Reading a nanobody's interface with the toxin RelE

The target is the addiction module toxin RelE from Methanosphaera cuniculi: MVKNTENYSFRYDEQFCKEFNKIIKKRKCPSLKEDFELFKKDIIDDFDEGKLPKKYHRIAGLDSCVTVPAFIVKDFRCHGIKRGKKSGFRIVFLLLDSEVFYFTEIYYKGNKEIEDKERINKLFRNRRK

The starting binder is a nanobody: QVQLVESGGGVVQPGRSLRLSCAASGSISNIDEMGWYRQAPGKQRELVASISTSADFTNYADSVKGRFTISRDNSKNTMYLQMNSLKPEDTAVYYCYAAPKLVGGSTSRRDDYYWGQGTQVTVSS

Here is the predicted structure of the unmutated complex.
């Protein structure tokens, strides 16, 4: 009966936004906006329940300055794809303060094999120069 | 330092529309989200809508979905809230806010937000 968290919010990295819009513009997933809204509802439910489904893969190999968990989702569904068929899109996010889903990257696996870990590292390194 | 100046509030009849504006100035390159909260007398301040600064990502409270639309004009550094089909329960002081980008191991915290002065919206016959 007791909820583990009260509210979640969503924040979006600038590069994530550019990638998201490019997918729409190229018509690789025309329903992306609707599908992403459904995904955001699912992620809240999944994290609110206290047990994490297997579809959220922890990202390893990040710099030690990254003090929050990072995840990649490999089974994001595009509505125009048959049920049970993976869309090929990968979504990367951080969970900040157990409350904020910070989306860092979205890409198609056919164009890119692994997530951009350096993008994540830079968010926490900030003044390394 | 970011300064936010709201405008566009007023008194309107139910079913009518209003458009709120929030002009931003100062260190606005450090902001990755803007949006609106509202507070009615005797109630807690609640999120109404938000928009990312570099894309069309928006969030809306369930109570305003389909009626309110948030948008930005980057050439004027101004955010808008179009409020259609207004209801008496939309009556509140509306505050715009701006959220700083994630910096140096810091998390996004509402204590670090910049806030406008608030603008009154009253929906009554």
């Amino acid at each position: 009966m007791v909820k583990n968290t009260e509210n979640y919010s969503f924040r979006y990295d600038e590069q994530f936004c550019k990638e998201f819009n490019k997918i729409i513009k190229k018509r690789k997933c025309p329903s992306l906006k609707e599908d992403f809204e459904l995904f955001k509802k699912d992620i809240i439910d999944d994290f609110d329940e206290g047990k994490l489904p297997k579809k959220y893969h922890r990202i390893a190999g990040l710099d030690s300055c990254v003090t929050v968990p990072a995840f990649i989702v490999k089974d994001f569904r595009c509505h125009g794809i048959k049920r049970g068929k993976k869309s090929g899109f990968r979504i990367v996010f951080l969970l900040l303060d157990s409350e904020v889903f910070y989306f860092t990257e979205i890409y198609y696996k056919g164009n890119k094999e692994i997530e951009d870990k350096e993008r994540i590292n830079k968010l926490f390194r900030n003044r390394r120069k | 330092q970011v300064q936010l100046v709201e405008s566009g509030g007023g008194v309107v009849q139910p079913g009518r529309s209003l458009r709120l504006s929030c002009a931003a100035s100062g260190s606005i390159s450090n902001i990755d989200e803007m949006g609106w909260y509202r507070q009615a007398p005797g109630k807690q301040r609640e999120l109404v809508a938000s928009i990312s600064t570099s894309a069309d990502f928006t969030n809306y409270a369930d109570s305003v979905k389909g009626r309110f639309t948030i948008s930005r004009d980057n050439s004027k550094n101004t955010m808008y809230l179009q409020m259609n089909s207004l209801k008496p329960e939309d009556t509140a002081v509306y505050y715009c806010y701006a959220a700083p980008k994630l910096v140096g191991g810091s998390t996004s915290r509402r204590d670090d937000y910049y806030w406008g002065q608030g603008t009154q919206v009253t929906v009554s016959s």

Residues are numbered sequentially along each chain, without an antibody numbering scheme. The binder's CDR2 faces a helical patch containing the target's Phe20, Phe36 and Lys40, while CDR1 and CDR3 meet a strand surface bearing Arg11, Leu96 and Tyr102. All structures and binding outcomes here are computed; nothing has been measured.

Each step alters the baseline, the best design so far. Changed residues are always the binder's, and the residues they touch are the target's.

1. Q: In CDR2, Ser54 grazes Glu14, Cys17 and Asn21, while Phe57 nestles against Tyr12, Phe16, Cys17, Phe20 and Phe36. How do Ser54 to Tyr and Phe57 to Tyr affect the predicted favourability of binding? A: It drops sharply, and no reliable complex emerges. Added bulk may crowd the helices, but neither change can be blamed alone.

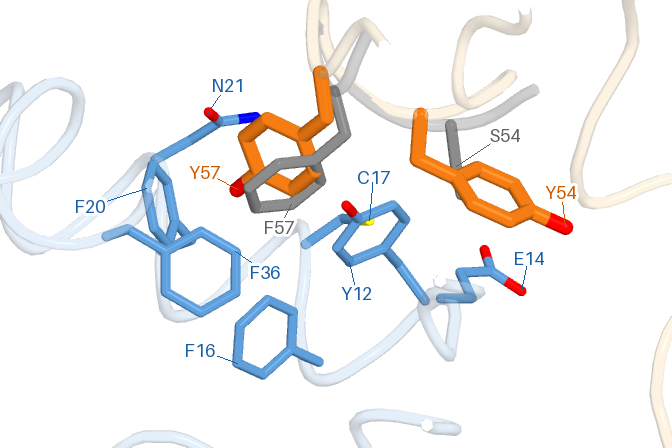
Phe57 to Tyr and Ser54 to Tyr near Cys17, Phe20 and Phe36, with old side chains gray, new ones orange and target residues blue. Dashes in these pictures mark polar contacts in a single prediction; the discussion ignores those that don't recur across predictions.

2. Q: Glu33 in CDR1 brushes Phe10 and Arg11. Does pairing Glu33 to Ser with Phe57 to Trp, in that aromatic pocket, enhance predicted affinity? A: No, it is greatly diminished, with no dependable placement. Tryptophan may be too large, though the serine could also be responsible.

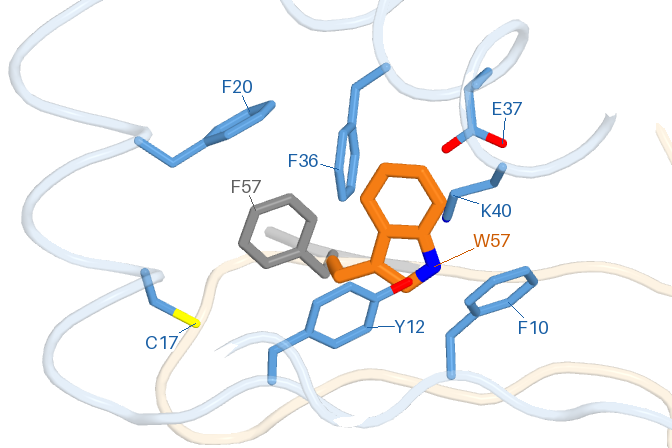
Phe57 to Trp, overlaid on the earlier pose near Tyr12, Phe20 and Phe36.

3. Q: Asn59 in CDR2 hydrogen-bonds to Lys40, and Thr107 in CDR3 rests on Leu96. Which way does predicted affinity move with Asn59 to Asp and Thr107 to Ser? A: Upward, and both changes enter the baseline. Asp59 forms a salt bridge with Lys40 and a hydrogen bond to Tyr12, despite the like-charged Glu37 nearby. Ser107 only skims Asp97, and the binder's Arg110 gains a salt bridge to Glu99. The new charge pairs plausibly help, but the two changes' shares are unknown.

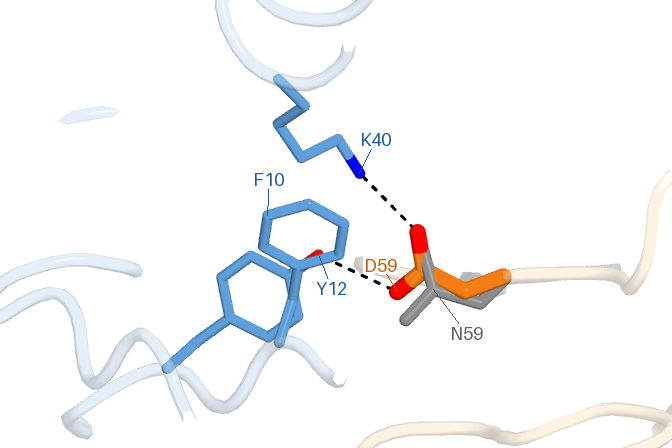
Asn59 to Asp beside Phe10, Tyr12 and Lys40.

4. Q: Leu102 in CDR3 lies against Leu96, Tyr102 and Leu123. Does Leu102 to Val, with Phe57 to Tyr in the aromatic pocket, damage modelled binding? A: It does; binding suffers. Tyr57 gains a hydrogen bond to Lys33 but loses Phe16, and the shorter Val102 no longer reaches Leu123. Either loss of nonpolar contact could matter.

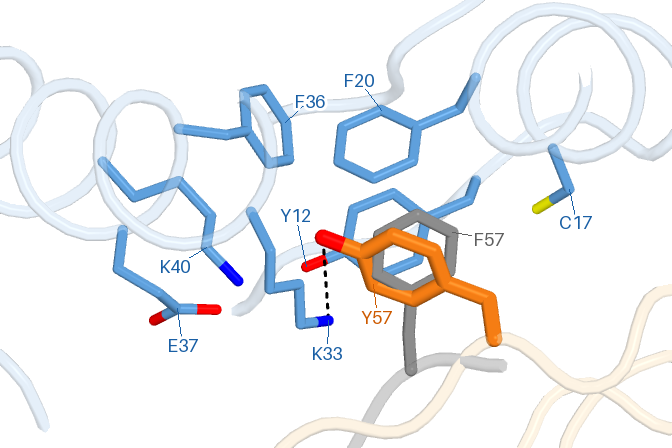
Phe57 to Tyr among Tyr12, Phe20, Lys33 and Phe36.

5. Q: The backbone of Pro100 in CDR3 hydrogen-bonds to Arg11. Would Pro100 to Trp be expected to bind less well? A: Yes, far less well, and the binder finds no trustworthy position. Proline's ring may hold the loop in shape for that bond, or tryptophan may simply not fit.

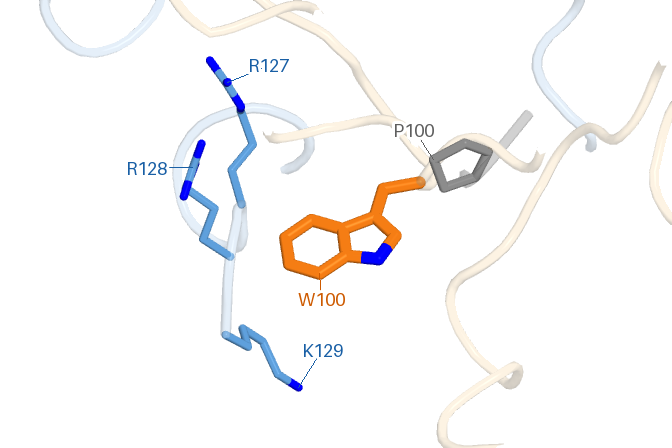
Pro100 to Trp, shown with Arg127, Arg128 and Lys129.

6. Q: Glu33 lies lightly against Phe10 and Arg11. Up, down or flat: what does Glu33 to Tyr do to predicted binding? A: Far down, without a credible complex. A light contact need not mean spare room, and this strand probably cannot accommodate the ring.

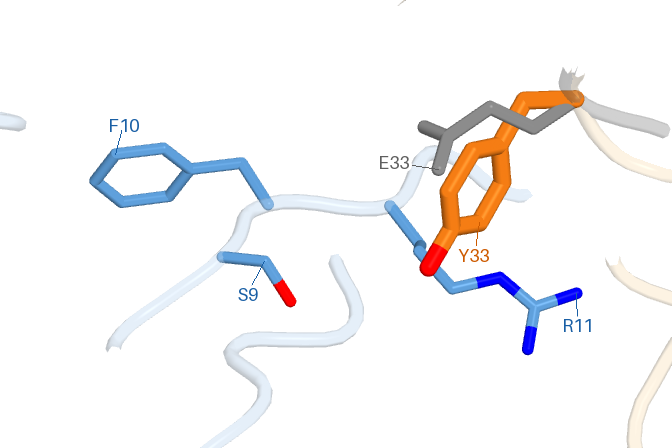
Glu33 to Tyr, overlaid on the earlier pose near Ser9, Phe10 and Arg11.

7. Q: Asp32 in CDR1 forms a salt bridge with Arg11, and Gly104 in CDR3 shares a backbone hydrogen bond with Leu123. How is computed binding affected by Asp32 to Ile and Gly104 to Leu? A: It falls steeply. Ile32 makes only glancing contacts, and Leu104 leans on Leu96 and Leu123 without the backbone bond. The binder's Glu33 takes over Arg11, apparently too little to offset the losses.

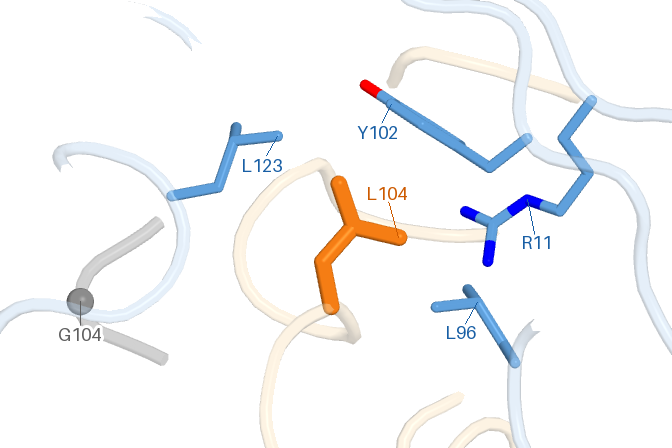
Gly104 to Leu near Leu96, Tyr102 and Leu123, with the old binder overlaid on the new pose.

8. Q: Asp59 engages Tyr12 and Lys40. Does Asp59 to Ala show enhanced affinity in the prediction? A: No, diminished. Alanine makes no lasting contact, and the binder's Arg110 loses Glu99. Aspartate's bonds seem worth the cost of sitting near Glu37.

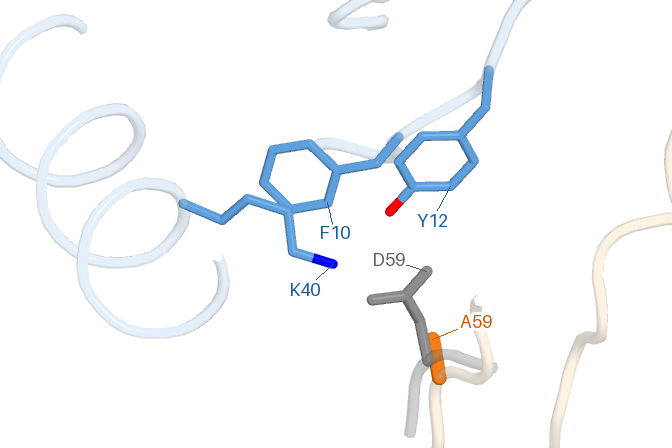
Asp59 to Ala beside Phe10, Tyr12 and Lys40.

9. Q: Asp59 to Glu keeps the charge facing Tyr12 and Lys40 but lengthens the side chain. Where does predicted affinity go? A: Downward. Glu59 keeps the same partners, so its contacts do not explain the drop. Its extra flexibility may carry a cost, as may the loss, again, of the binder's Arg110 bridge.

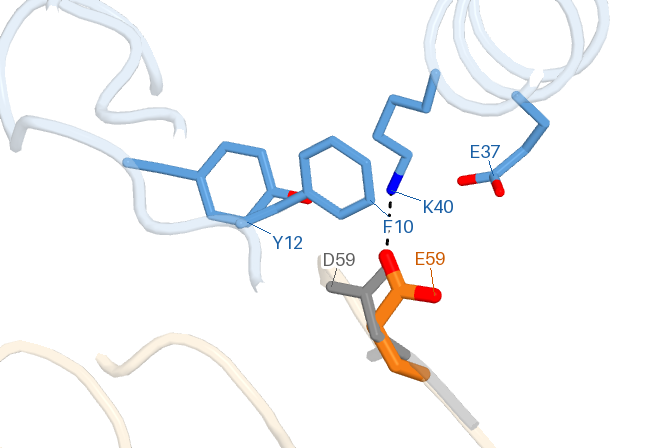
Asp59 to Glu beside Tyr12, Glu37 and Lys40.

10. Q: Does Gly104 to Leu alone, at the backbone bond to Leu123, harm predicted binding? A: It does, severely. Leu104 keeps that bond and touches Leu96, Leu123 and Phe124, but the binder shifts and its Asp56 loses Asn21. Glycine probably permits a close approach or loop shape that leucine cannot, which would also fit step 7.

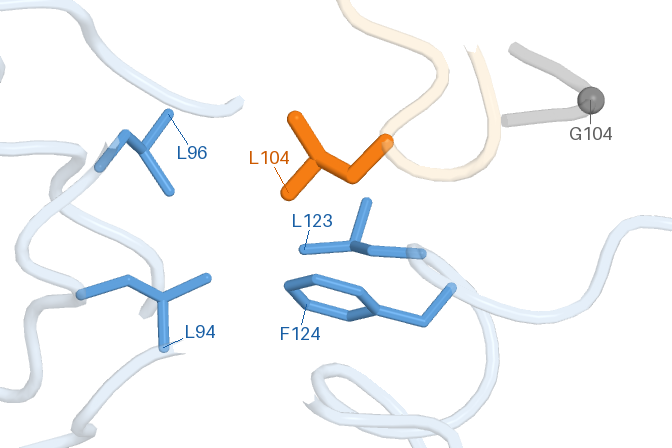
Gly104 to Leu near Leu96, Leu123 and Phe124, with the old binder overlaid on the new pose.

11. Q: Asp56 in CDR2 hydrogen-bonds to Asn21. Would Asp56 to Ser be predicted to bind less well? A: No, about as well, and the baseline keeps Asp56. Serine has no stable partner, suggesting that this bond adds little.

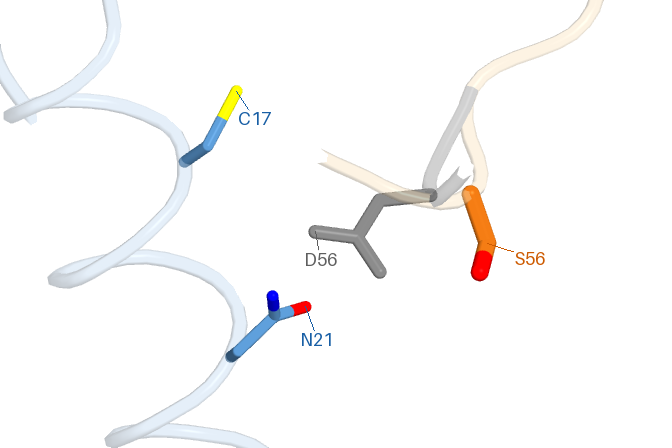
Asp56 to Ser near Cys17 and Asn21.

12. Q: Phe57 occupies the pocket of Tyr12, Phe16, Cys17, Phe20 and Phe36. Does Phe57 to Leu send modelled binding up, down or leave it flat? A: Up, and Leu57 joins the baseline. It keeps all four aromatic partners, while the binder's Ser54 and Ala55 settle against Cys17 and the Ser54 backbone bonds to Asn21. The binder's Asp56 and Arg110 lose their bonds. A smaller hydrophobe may let CDR2 seat more snugly, consistent with the poor showing of variants carrying larger rings.

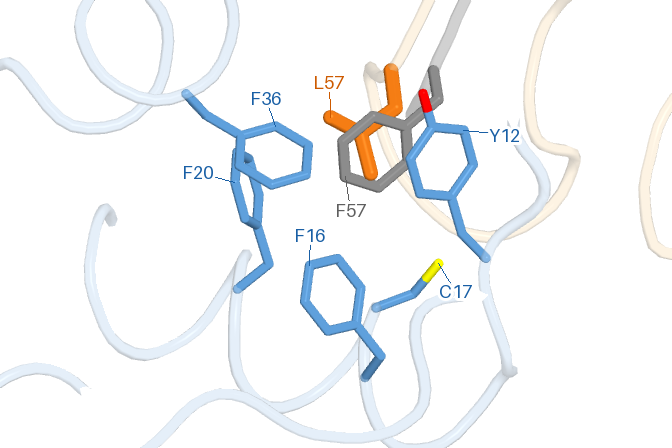
Phe57 to Leu among Tyr12, Phe16, Phe20 and Phe36.

13. Q: Asp32 pairs with Arg11, which Tyr113 in CDR3 just touches. What do Asp32 to Leu and Tyr113 to Met do to the predicted favourability of binding? A: It goes down. Leu32 lies against Glu14, Met113 holds no contact, and the binder's Leu102 leaves Leu123. Although the binder's Glu33 picks up Arg11, losing aspartate's salt bridge is a plausible cause, not isolated here.

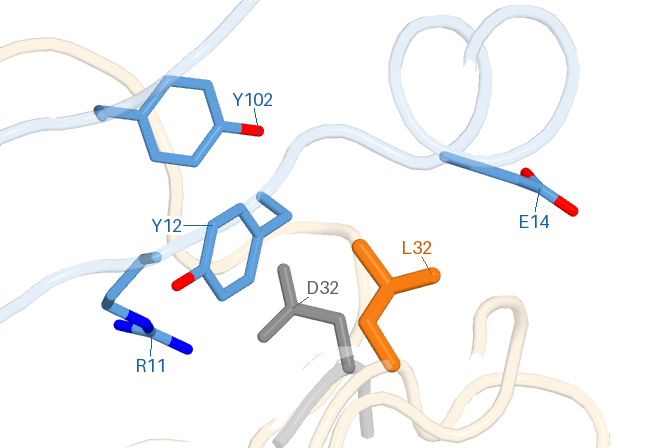
Asp32 to Leu near Arg11, Glu14 and Tyr102.

14. Q: In CDR3, Gly105 brushes Phe124, while Ser108 touches Leu96 and Val100 and hydrogen-bonds to Asp97. Do Gly105 to Ser and Ser108 to Trp enhance computed affinity? A: No, it is comparable, and neither is kept. Ser105 loses contact, while Trp108 spreads over Val68, Leu96, Asp97 and Phe124. There seems to be room here, but broader contact brings no net gain.

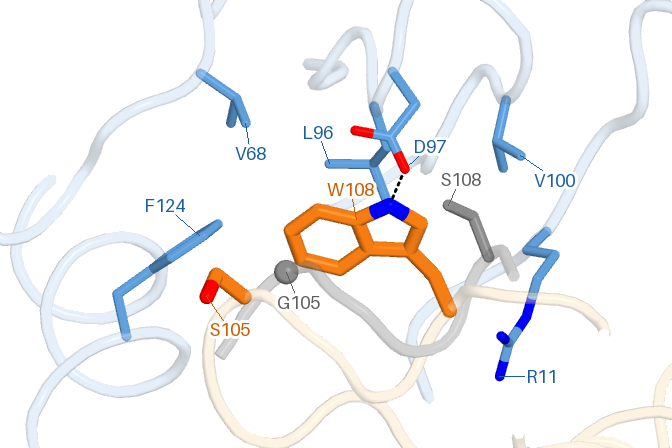
Ser108 to Trp and Gly105 to Ser near Val68, Leu96, Asp97 and Phe124.

15. Q: With Leu57 in place, Pro100 still bonds to Arg11 through its backbone. Which direction does predicted affinity take with Pro100 to Trp? A: Steeply downward, again without a reliable placement. The problem appears local to CDR3, since the altered CDR2 does not relieve it.

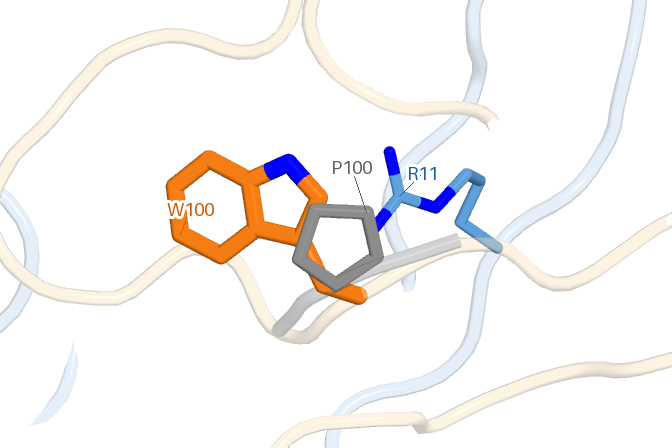
Pro100 to Trp with Arg11.

16. Q: Ala99 in CDR3 grazes Arg11, and Ser108 bonds to Asp97 beside Leu96 and Val100. Do Ala99 to Gln and Ser108 to Glu damage expected binding? A: They do, badly, leaving no convincing complex. Glutamate might repel Asp97, or glutamine might crowd Arg11; this step cannot separate them.

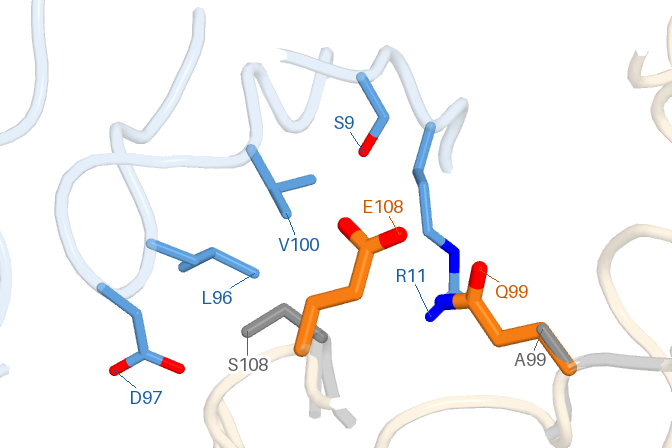
Ser108 to Glu and Ala99 to Gln, overlaid on the earlier pose near Arg11, Leu96 and Asp97.

17. Q: Glu33 still only brushes Phe10 and Arg11. Would Glu33 to Gln bind less well in the model? A: No, it would bind better, and it enters the baseline. Gln33 hydrogen-bonds to the backbone of Phe10. Its amide can donate a bond that glutamate cannot, which likely helps, and it avoids tyrosine's bulk.

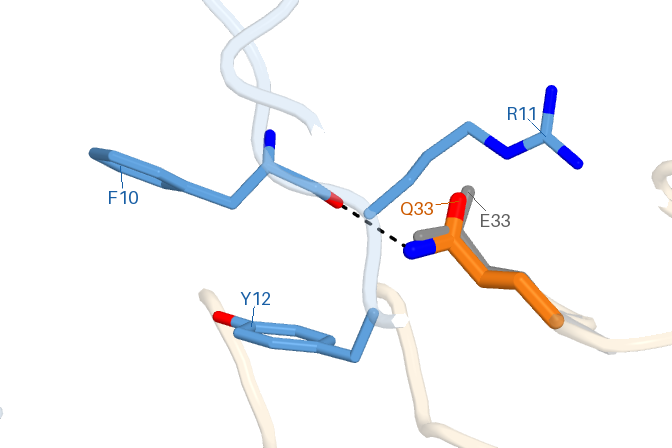
Glu33 to Gln beside Phe10, Arg11 and Tyr12.

18. Q: Ser107 now has no persistent target contact. Is predicted binding up, down or flat with Ser107 to Tyr? A: Flat, so serine stays. Tyr107 merely skims Val68, Asp97 and Phe124, suggesting a peripheral position.

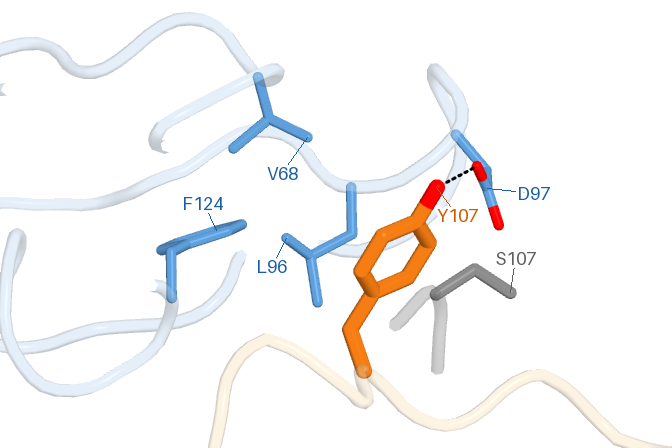
Ser107 to Tyr near Val68, Asp97 and Phe124.

The best design carries Glu33 to Gln, Phe57 to Leu, Asn59 to Asp and Thr107 to Ser. It has a confidently modelled interface and is predicted to bind far better than the start: QVQLVESGGGVVQPGRSLRLSCAASGSISNIDQMGWYRQAPGKQRELVASISTSADLTDYADSVKGRFTISRDNSKNTMYLQMNSLKPEDTAVYYCYAAPKLVGGSSSRRDDYYWGQGTQVTVSS

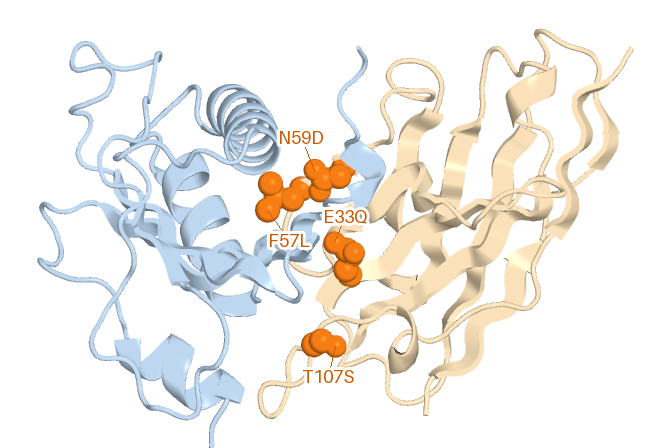
The final complex, with the target pale blue, the binder pale orange and the changed side chains as orange spheres.

What does this target want from a binder? The predictions favor a moderately sized hydrophobe, Leu57, against the target's Tyr12, Phe20 and Phe36, and a short acid, Asp59, reaching its Tyr12 and Lys40. Along the target's strand, they favor the amide of Gln33 for the Phe10 backbone, with Asp32 and Pro100 retained to hold Arg11. The binder's Leu102 supplies nonpolar contact with the target's Tyr102 and Leu123, while binder positions 56 and 107 appear more forgiving.

The predictions argue against tyrosine at binder position 33, tryptophan at 100, leucine in place of Gly104, and alanine or glutamate at 59. Larger rings at 57, hydrophobes at 32 and an acid at 108 are also suspect, though they appear only alongside other changes. Overall, the modelled interface rewards close fit and well-placed polar groups over added bulk.